Single replacements in a nanobody directed at a GntR-type protein

The target was an HTH gntR-type domain-containing protein from Actinomycetes.

Target sequence: MVERTGRAGYLQIADDLRERIRTGEMAPGSPLPSTARLAETYEVSLGVVKMAVGILRTEGLVVGQQGKGVFVREGAAPEPSGTSEDPLTEIRAALREQSRRIERLEATVAELGGRSASAKK

Starting nanobody, numbered sequentially along the chain: QLQLVESGGGLVQAGGSMRLSCAASRNVFTLKVGWHRQAPGKQRELVAKIAIGRIDYADSVKGRFTISRDNTKNTVYLQMNSLKVEDTAVYYCAAEDPLTGYTYWGQGTQVTVSS

Structure prediction before any mutation:
Amino acid sequence: MVERTGRAGYLQIADDLRERIRTGEMAPGSPLPSTARLAETYEVSLGVVKMAVGILRTEGLVVGQQGKGVFVREGAAPEPSGTSEDPLTEIRAALREQSRRIERLEATVAELGGRSASAKK
Amino acid sequence: QLQLVESGGGLVQAGGSMRLSCAASRNVFTLKVGWHRQAPGKQRELVAKIAIGRIDYADSVKGRFTISRDNTKNTVYLQMNSLKVEDTAVYYCAAEDPLTGYTYWGQGTQVTVSS
């Protein structure tokens, strides 16, 4: 059965990568996987990946470096609110970031305490 | 970070049908979500997998099993029709992060097909 999405797959891929950049999973200055690797990874066409990465480039989250690929822009983690606007917005962003860090730590602790025969990497 | 809860397993007669559900604690649209099964004395094998643009089935279940998902419920289903005794196994839901390769597993649900 072929799944039809009501939202283009490249928008979902862009959302996924944006969140990873926002949370710091993809650190500023680090390389994105190649377009070919991302296409293989998400099991989509090269064109879909190019559109998704294009959105991130337009948003200023990634930059291309000739001959080296695409990188997370230095300073691309969630914009520090200190240069823009409302202190409450800045505090909320920091709280969300801390919540994600806690979730990752809790997952690691649960994995260590609840080992199973399942494959883990 | 991601919890998977399986349901729908049990006992069914050969030729019958059963639907498994895998409820995820968050959206899994960009993950590779699949059903694996392990029969006694055999290696765990992939049964069906769903990703953004692709669905794959093991040859042994093609035409009989259908994987689907409902993103509004963060749930992935495995509809199993024309069940055979050799479909008897523990069925596991798995979600793989495609960028890291890390895989989250459910605890499994027993499916038993009687002749």
């Amino acid at each position: 059965m072929v799944e039809r999405t009501g939202r283009a797959g490249y928008l979902q891929i862009a959302d996924d990568l944006r969140e990873r950049i926002r949370t710091g999973e993809m650190a500023p200055g680090s390389p994105l996987p190649s377009t070919a690797r991302l296409a293989e990874t998400y099991e989509v066409s090269l064109g879909v990946v190019k559109m998704a990465v294009g959105i991130l480039r337009t948003e200023g989250l990634v930059v291309g470096q000739q001959g080296k690929g695409v990188f997370v822009r230095e300073g691309a983690a969630p914009e520090p609110s200190g240069t823009s606007e409302d202190p409450l917005t800045e505090i909320r962003a920091a709280l969300r970031e801390q919540s994600r860090r806690i979730e990752r730590l809790e997952a690691t602790v649960a994995e260590l305490g609840g080992r199973s025969a399942s494959a883990k990497k | 970070q991601l919890q998977l809860v399986e349901s729908g397993g049990g006992l069914v007669q050969a030729g019958g049908s059963m639907r498994l559900s895998c409820a995820a604690s968050r959206n899994v649209f960009t993950l590779k979500v699949g059903w694996h099964r392990q029969a006694p004395g055999k290696q765990r094998e992939l049964v069906a997998k769903i990703a953004i643009g692709r669905i794959d089935y093991a040859d042994s279940v093609k035409g009989r099993f259908t994987i689907s998902r409902d993103n509004t419920k963060n749930t992935v289903y495995l509809q199993m029709n024309s069940l055979k005794v050799e479909d008897t196994a523990v069925y596991y839901c798995a979600a793989e992060d495609p960028l890291t390769g890390y895989t989250y597993w459910g605890q499994g649900t027993q499916v038993t097909v009687s002749s």

All structures were generated by a model, and all effects on binding were predicted from them rather than measured.

Step 1. The first replacement, I52D in the binder's CDR2, gave a variant expected to bind more weakly than the starting design. I52 had rested against a largely nonpolar patch formed by target I13, Y42 and V44, whereas the aspartate variant could not be placed on the target with confidence. Burying a carboxylate there probably meant stripping it of water without supplying an opposite charge.

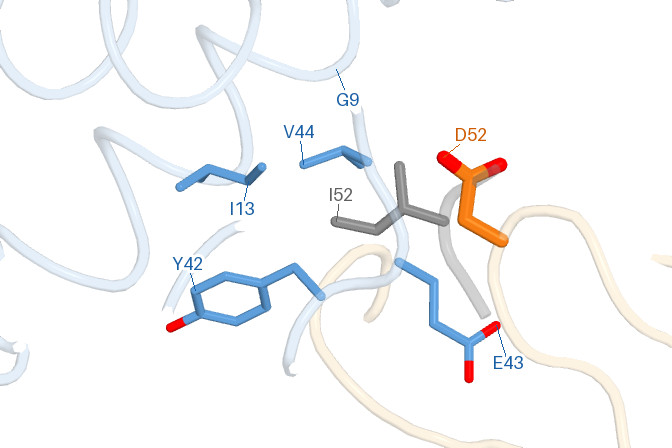
I52D is shown with the old side chain in gray, the new one in orange, and target residues including I13, Y42 and V44 in blue. Here and below, any dashes link polar atoms that lie close in one sampled model; only those that persist from model to model count as bonds in the text.

Step 2. Relative to the starting design, D97N in CDR3 was predicted to strongly disfavor complex formation. Binder D97 had formed a salt bridge with target R20 while lying near the similarly charged target E25. With asparagine, no reliable binding arrangement emerged. Because the replacement removed the charge with little change in shape, attraction to R20 appeared to outweigh any repulsion from E25.

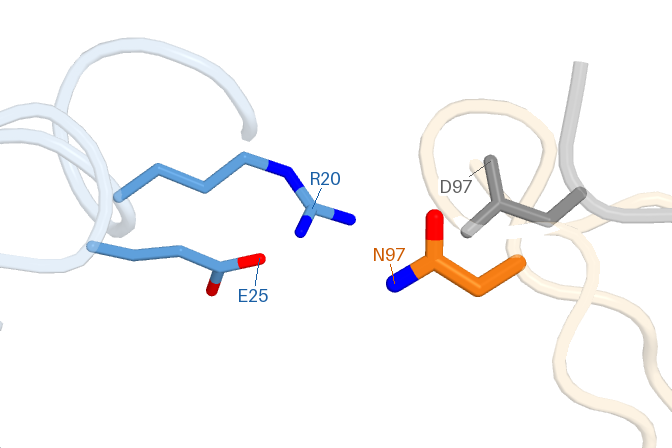
D97N is shown with target R20 and E25.

Step 3. When the binder took on P98L in CDR3, the computed result was weaker binding. The proline had packed against target T41 and Y42, and the leucine variant's position on the target was uncertain. Leucine is also nonpolar, but it reaches farther than the compact proline ring and may have been too bulky for the site.

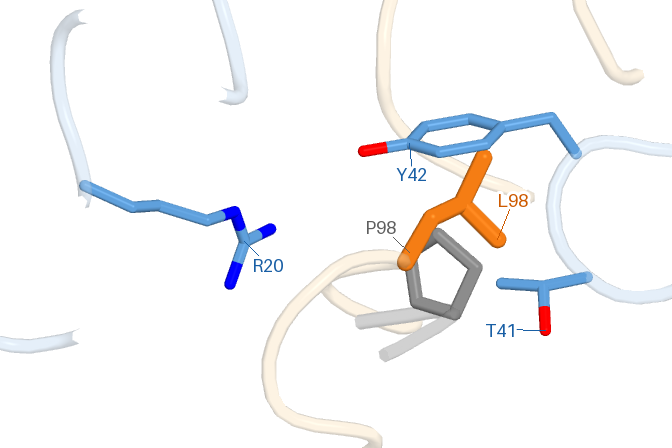
P98L is shown with target R20, T41 and Y42, with the variant laid onto the earlier design's pose.

Step 4. The P98H variant, altered at the same CDR3 position, underperformed the starting design in predicted binding. No dependable complex was obtained, so it was unclear whether histidine could preserve the contacts with target T41 and Y42. Histidine and leucine differ in polarity but are both larger than proline, which suggested size as the shared difficulty.

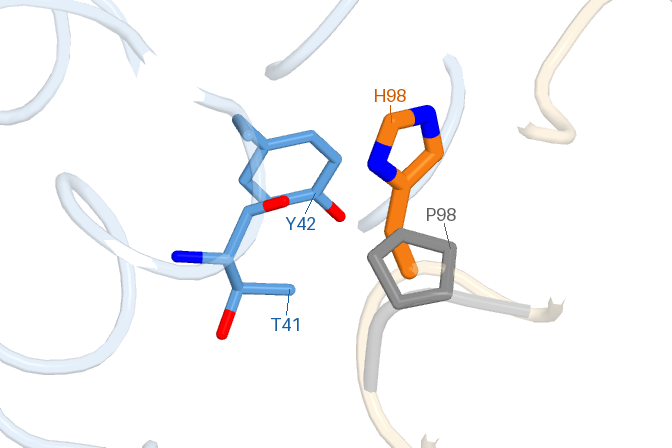
P98H is shown beside target T41 and Y42.

Step 5. The predictions suggested that L99Y, at the next CDR3 position, weakened binding. Binder L99 had lain against target R20, T41 and Y42, but the tyrosine variant had no well-defined placement. A long, rigid aromatic side chain may have matched this surface less well than the branched leucine.

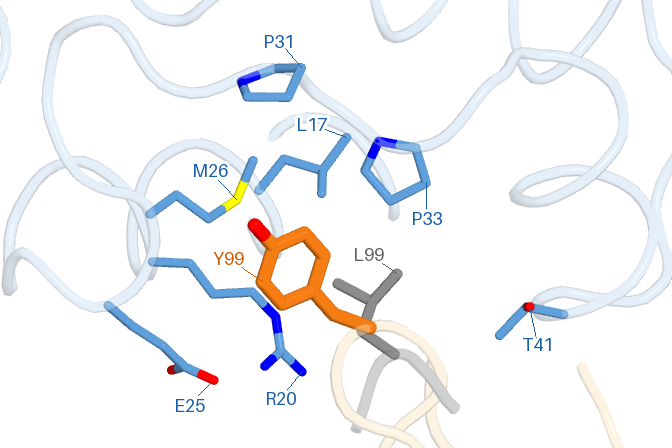
L99Y is shown among target residues including L17, R20, M26, P33 and T41.

Step 6. The I50D variant in CDR2 was expected to bind about as tightly as the starting design and was not carried forward. Neither residue made steady contact with the target. The binder nevertheless shifted, losing the salt bridges from its K32 and K49 to target E43, along with the unfavorable approach of its D56 to that glutamate. These changes may have partly offset one another.

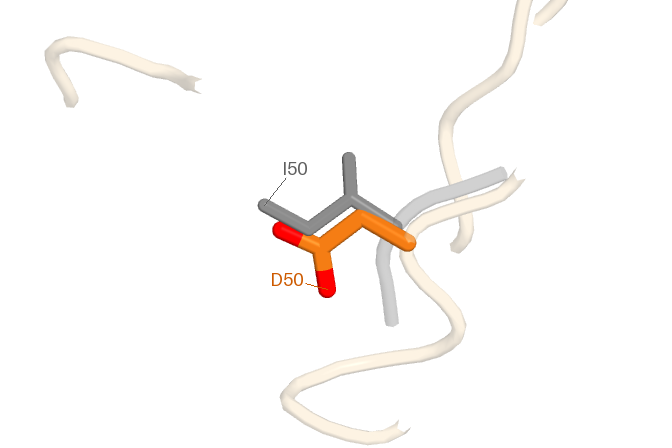
I50D is shown with the old binder laid onto the new pose and no target residue close enough to draw.

Step 7. Relative to the starting design, I52L in CDR2 seemed to leave modelled complex formation unaffected, and isoleucine was retained. Although the binder moved, leucine covered the same patch of target I13, Y42 and V44. Taken with the aspartate result, this suggested that the site suited a medium-sized aliphatic side chain and was tolerant of where it branched.

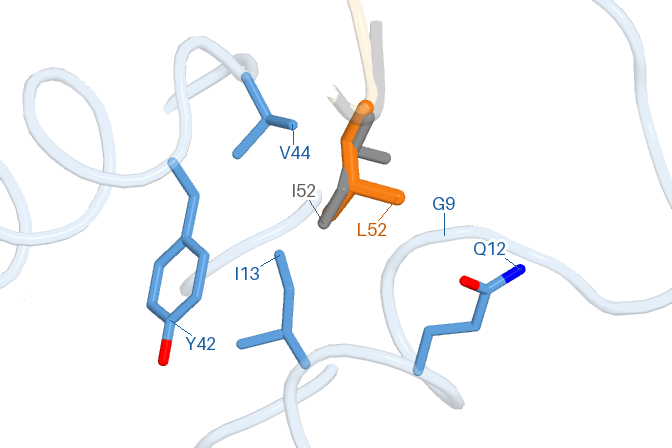
I52L is shown with target G9, Q12, I13, Y42 and V44.

Step 8. Introducing P98N into CDR3 produced essentially no change in predicted binding, so proline stayed. Where proline had packed against target T41 and Y42, asparagine only grazed T41. The binder also shifted, and its K49 lost the salt bridge to target E43. The contacts did not explain why these losses were tolerated, although asparagine is closer to proline in size than leucine or histidine is.

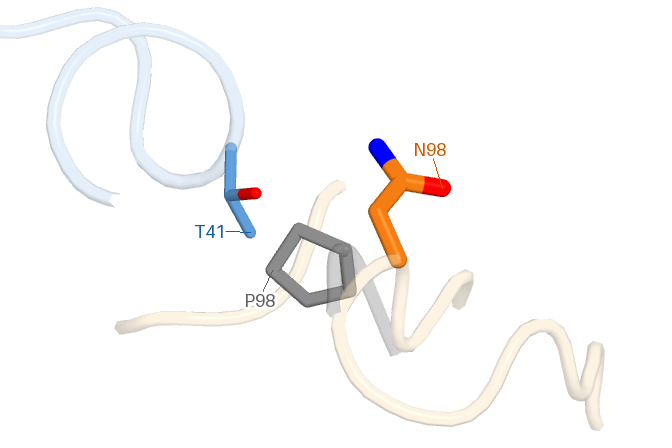
P98N is shown near target T41, with the old binder laid onto the new pose.

Step 9. Computed binding of the T30G variant in CDR1 paralleled that of the starting design, and the replacement was not adopted. Threonine had packed against target Q12 and D16, while glycine made only glancing contact with these residues and target Y42. As the binder repositioned, target E43 lost its salt bridge with binder K49 but was also relieved of the nearby charge of binder D56. The threonine side chain thus appeared dispensable in this background.

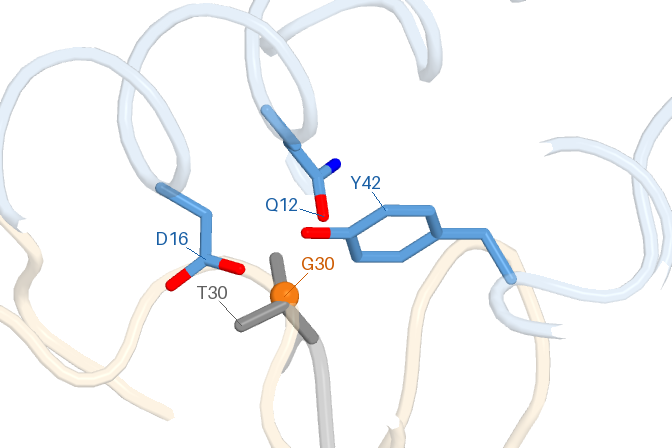
T30G is shown with target Q12, D16 and Y42.

Step 10. The modelling indicated that L99Q in CDR3 greatly weakened binding. Leucine's packing against target R20, T41 and Y42 gave way to a complex too uncertain to interpret. Glutamine is roughly as large as leucine but ends in a polar amide, so the position probably depended on nonpolar character as well as shape.

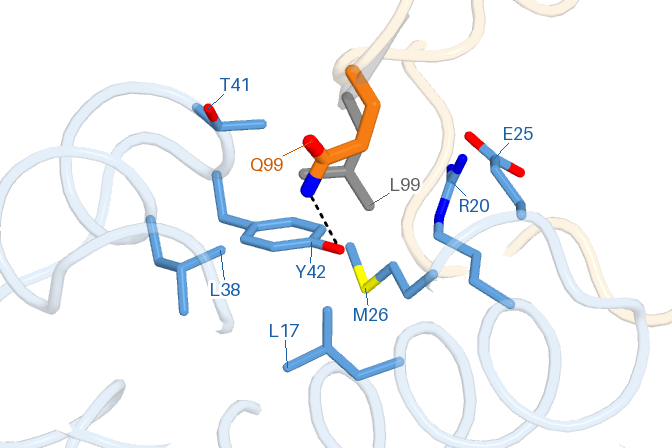
L99Q is shown among target residues including L17, R20, M26, T41 and Y42.

Step 11. The G53Y variant in CDR2 was expected to bind more tightly than the starting design and became the best design so far. Glycine had only brushed target E43. Tyrosine hydrogen-bonded to the backbone of target G6 and G9 and packed against those glycines and target V44 and V48. Glycines leave the main chain accessible, and the gain plausibly came from filling that space with a ring bearing a hydrogen-bonding group.

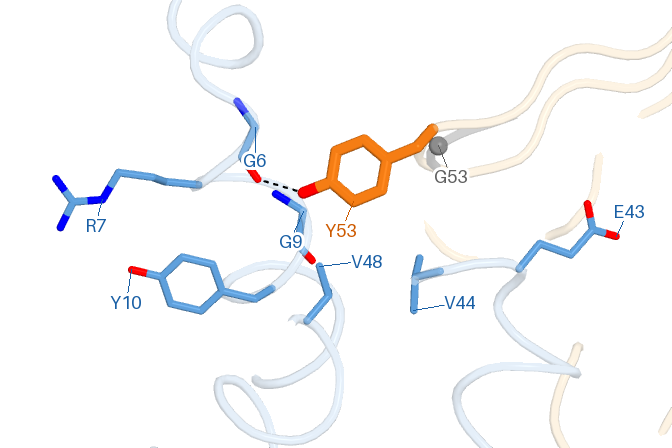
G53Y is shown with target residues including G6, G9, E43, V44 and V48.

Step 12. Relative to the G53Y design, T30Y in CDR1 was predicted to disfavor complex formation severely. In this background, threonine had sat against target Q12, D16 and Y42, and its replacement left no trustworthy model of the complex. Since removing the side chain had been tolerated earlier, the likelier problem was a lack of room for the aromatic ring.

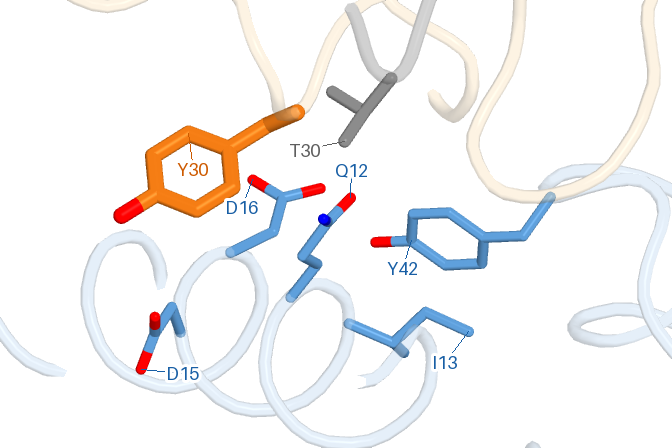
T30Y is shown with target Q12, I13, D15, D16 and Y42.

Step 13. When the G53Y design took on F29Q in CDR1, the result was an improvement in computed binding, and the replacement was kept. Phenylalanine had contacted target G9 and Q12, whereas glutamine packed only against Q12. Elsewhere, the backbone of binder P98 gained a hydrogen bond to target T41. An amide may have suited the polar surroundings of Q12 better than a phenyl ring, although the benefit could also have been indirect.

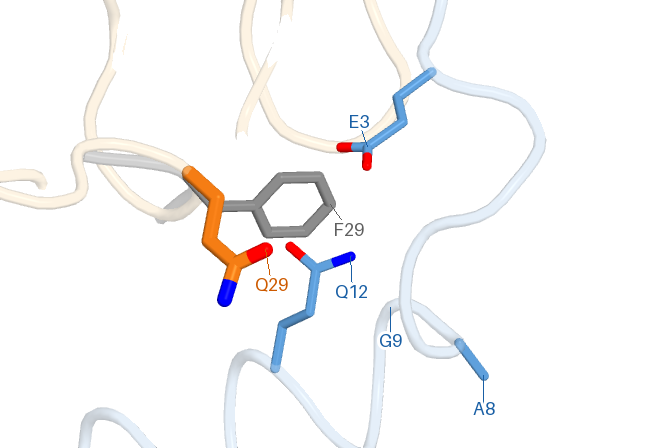
F29Q is shown with target E3, A8, G9 and Q12.

Step 14. In predicted binding, the I52Y variant in CDR2 fell far below the best design so far. Isoleucine had been nestled against target I13 and V44, and no convincing arrangement was found with tyrosine. The size and polar hydroxyl of tyrosine probably conflicted with a site that had accepted leucine but disfavored aspartate.

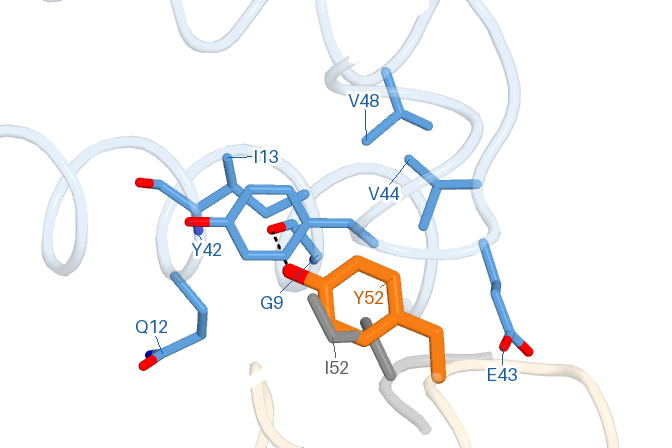
I52Y is shown among target residues including I13, Y42, V44 and V48.

Step 15. The predictions suggested that V28I in CDR1 strengthened binding, and it was carried forward with G53Y and F29Q. Neither valine nor isoleucine touched the target consistently, and the hydrogen bond from the backbone of binder P98 to target T41 disappeared. The contacts therefore did not account for the gain. An effect on the shape of the loop was possible but was not established.

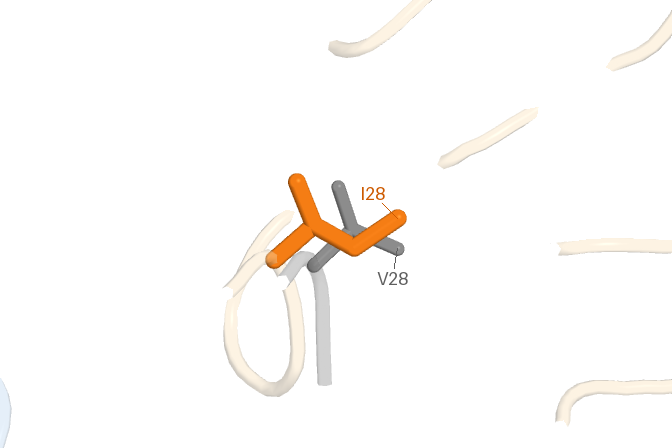
V28I is shown with no target residue near enough to draw.

Step 16. The Y53F variant in CDR2 was expected to bind more weakly than the best design so far. Phenylalanine kept the packing against target G9 and V44 and also reached target V48, but the hydrogen bond to the G9 backbone was lost. Because the replacement removed only the hydroxyl, that group appeared to contribute something that ring packing alone could not supply.

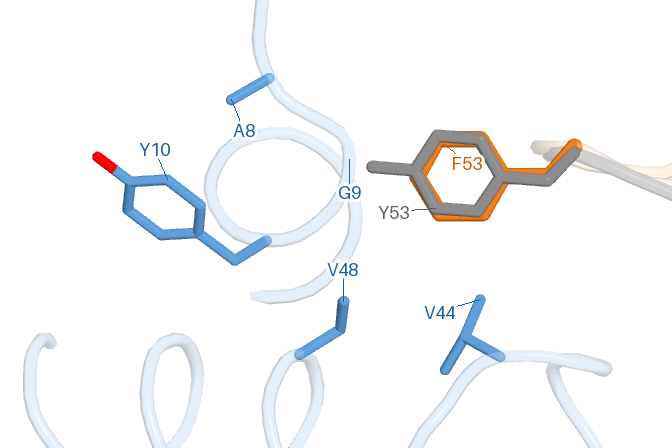
Y53F is shown with target A8, G9, Y10, V44 and V48.

Step 17. Relative to the best design so far, K49Y in CDR2 seemed to disfavor formation of the modelled complex. Lysine's salt bridge with target E43 was exchanged for a hydrogen bond and packing against the same residue. Binder A51 lost its contact with E43, and binder D56 no longer lay near that charge. A neutral partner apparently could not replace the charge pairing, even with the repulsion from D56 eased.

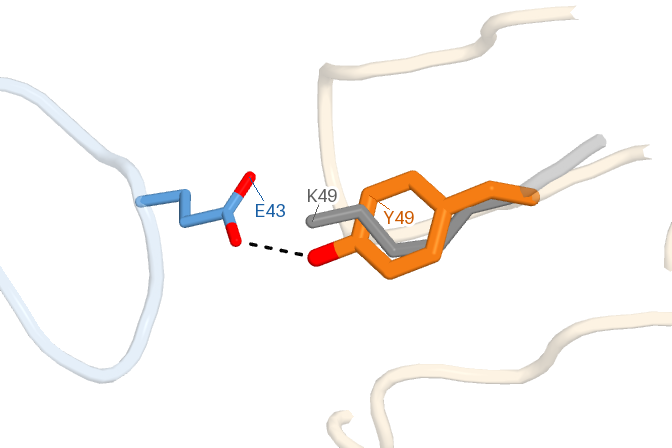
K49Y is shown beside target E43.

Step 18. Adding P98Y in CDR3 to the best design so far resulted in a large loss of predicted binding. Tyrosine still packed against target T41 and Y42, and binder I52 gained contact with Y42. However, binder T30 lost its contact with Y42, binder K32 its hydrogen bond to the T41 backbone, and binder K49 its salt bridge with target E43. The bulky ring seemed to fit only at the expense of the surrounding interface.

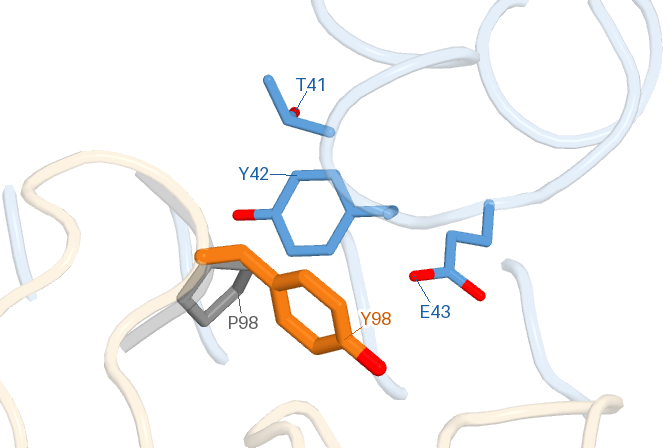
P98Y is shown with target T41, Y42 and E43, with the old binder laid onto the new pose.

Step 19. The L31Y variant in CDR1 outperformed the best design so far in computed binding and was kept. Leucine had made no persistent target contact, and tyrosine only skimmed target R20. Elsewhere, binder Q29 gained a hydrogen bond to target D15, and binder P98 exchanged its packing against target T41 for a backbone hydrogen bond. Binder L99 gained contact with target M26 and lost it with Y42. The benefit was therefore probably indirect, arising from adjustments in CDR1 and CDR3.

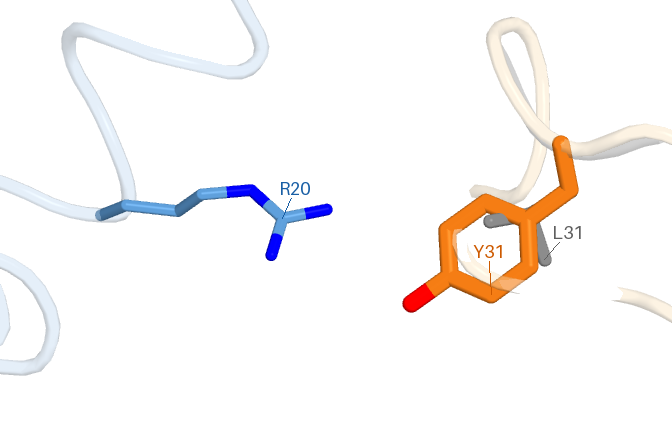
L31Y is shown near target R20.

The best design overall combined V28I, F29Q, L31Y and G53Y. It was predicted to bind far better than the starting nanobody, and its interface was modelled with confidence.

Final nanobody sequence: QLQLVESGGGLVQAGGSMRLSCAASRNIQTYKVGWHRQAPGKQRELVAKIAIYRIDYADSVKGRFTISRDNTKNTVYLQMNSLKVEDTAVYYCAAEDPLTGYTYWGQGTQVTVSS

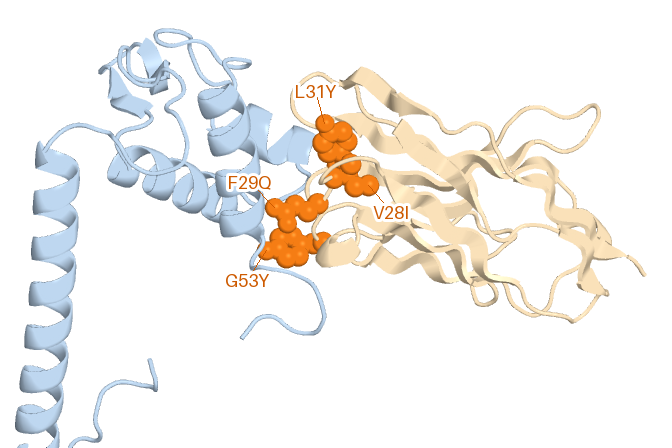
The whole final complex is shown with the target in pale blue, the binder in pale orange, and the side chains that differ from the start as orange spheres.

Taken together, the predictions favored a binder that paired with the target's charges at R20 and E43. Binder position 97 called for an acidic side chain facing R20, despite the nearby target E25. Binder K32 and K49 formed salt bridges with E43, against which binder A51 also packed, and K32 hydrogen-bonded to the backbone of target T41. Of these E43 partners, only K49 was tested directly.

Alongside the charge pairs, the predictions favored medium-sized aliphatic side chains: isoleucine or leucine at binder position 52 against target I13 and V44, and leucine at 99, which finally lay against target L17, R20, M26 and P33. Tyrosine was preferred at binder position 53, where it combined packing with a hydrogen bond to the backbone of target G9. Compact residues suited binder position 98, beside target T41 and Y42, and position 30, where threonine ended up hydrogen-bonded to target D16. Glutamine was favored at binder position 29, next to target Q12 and D15, while binder I28 and Y31 appeared to help with little or no direct contact.

The predictions argued against neutral replacements at binder positions 49 and 97, polar or aromatic side chains at 52 and 99, added bulk at 30 and 98, and removal of the hydroxyl at 53.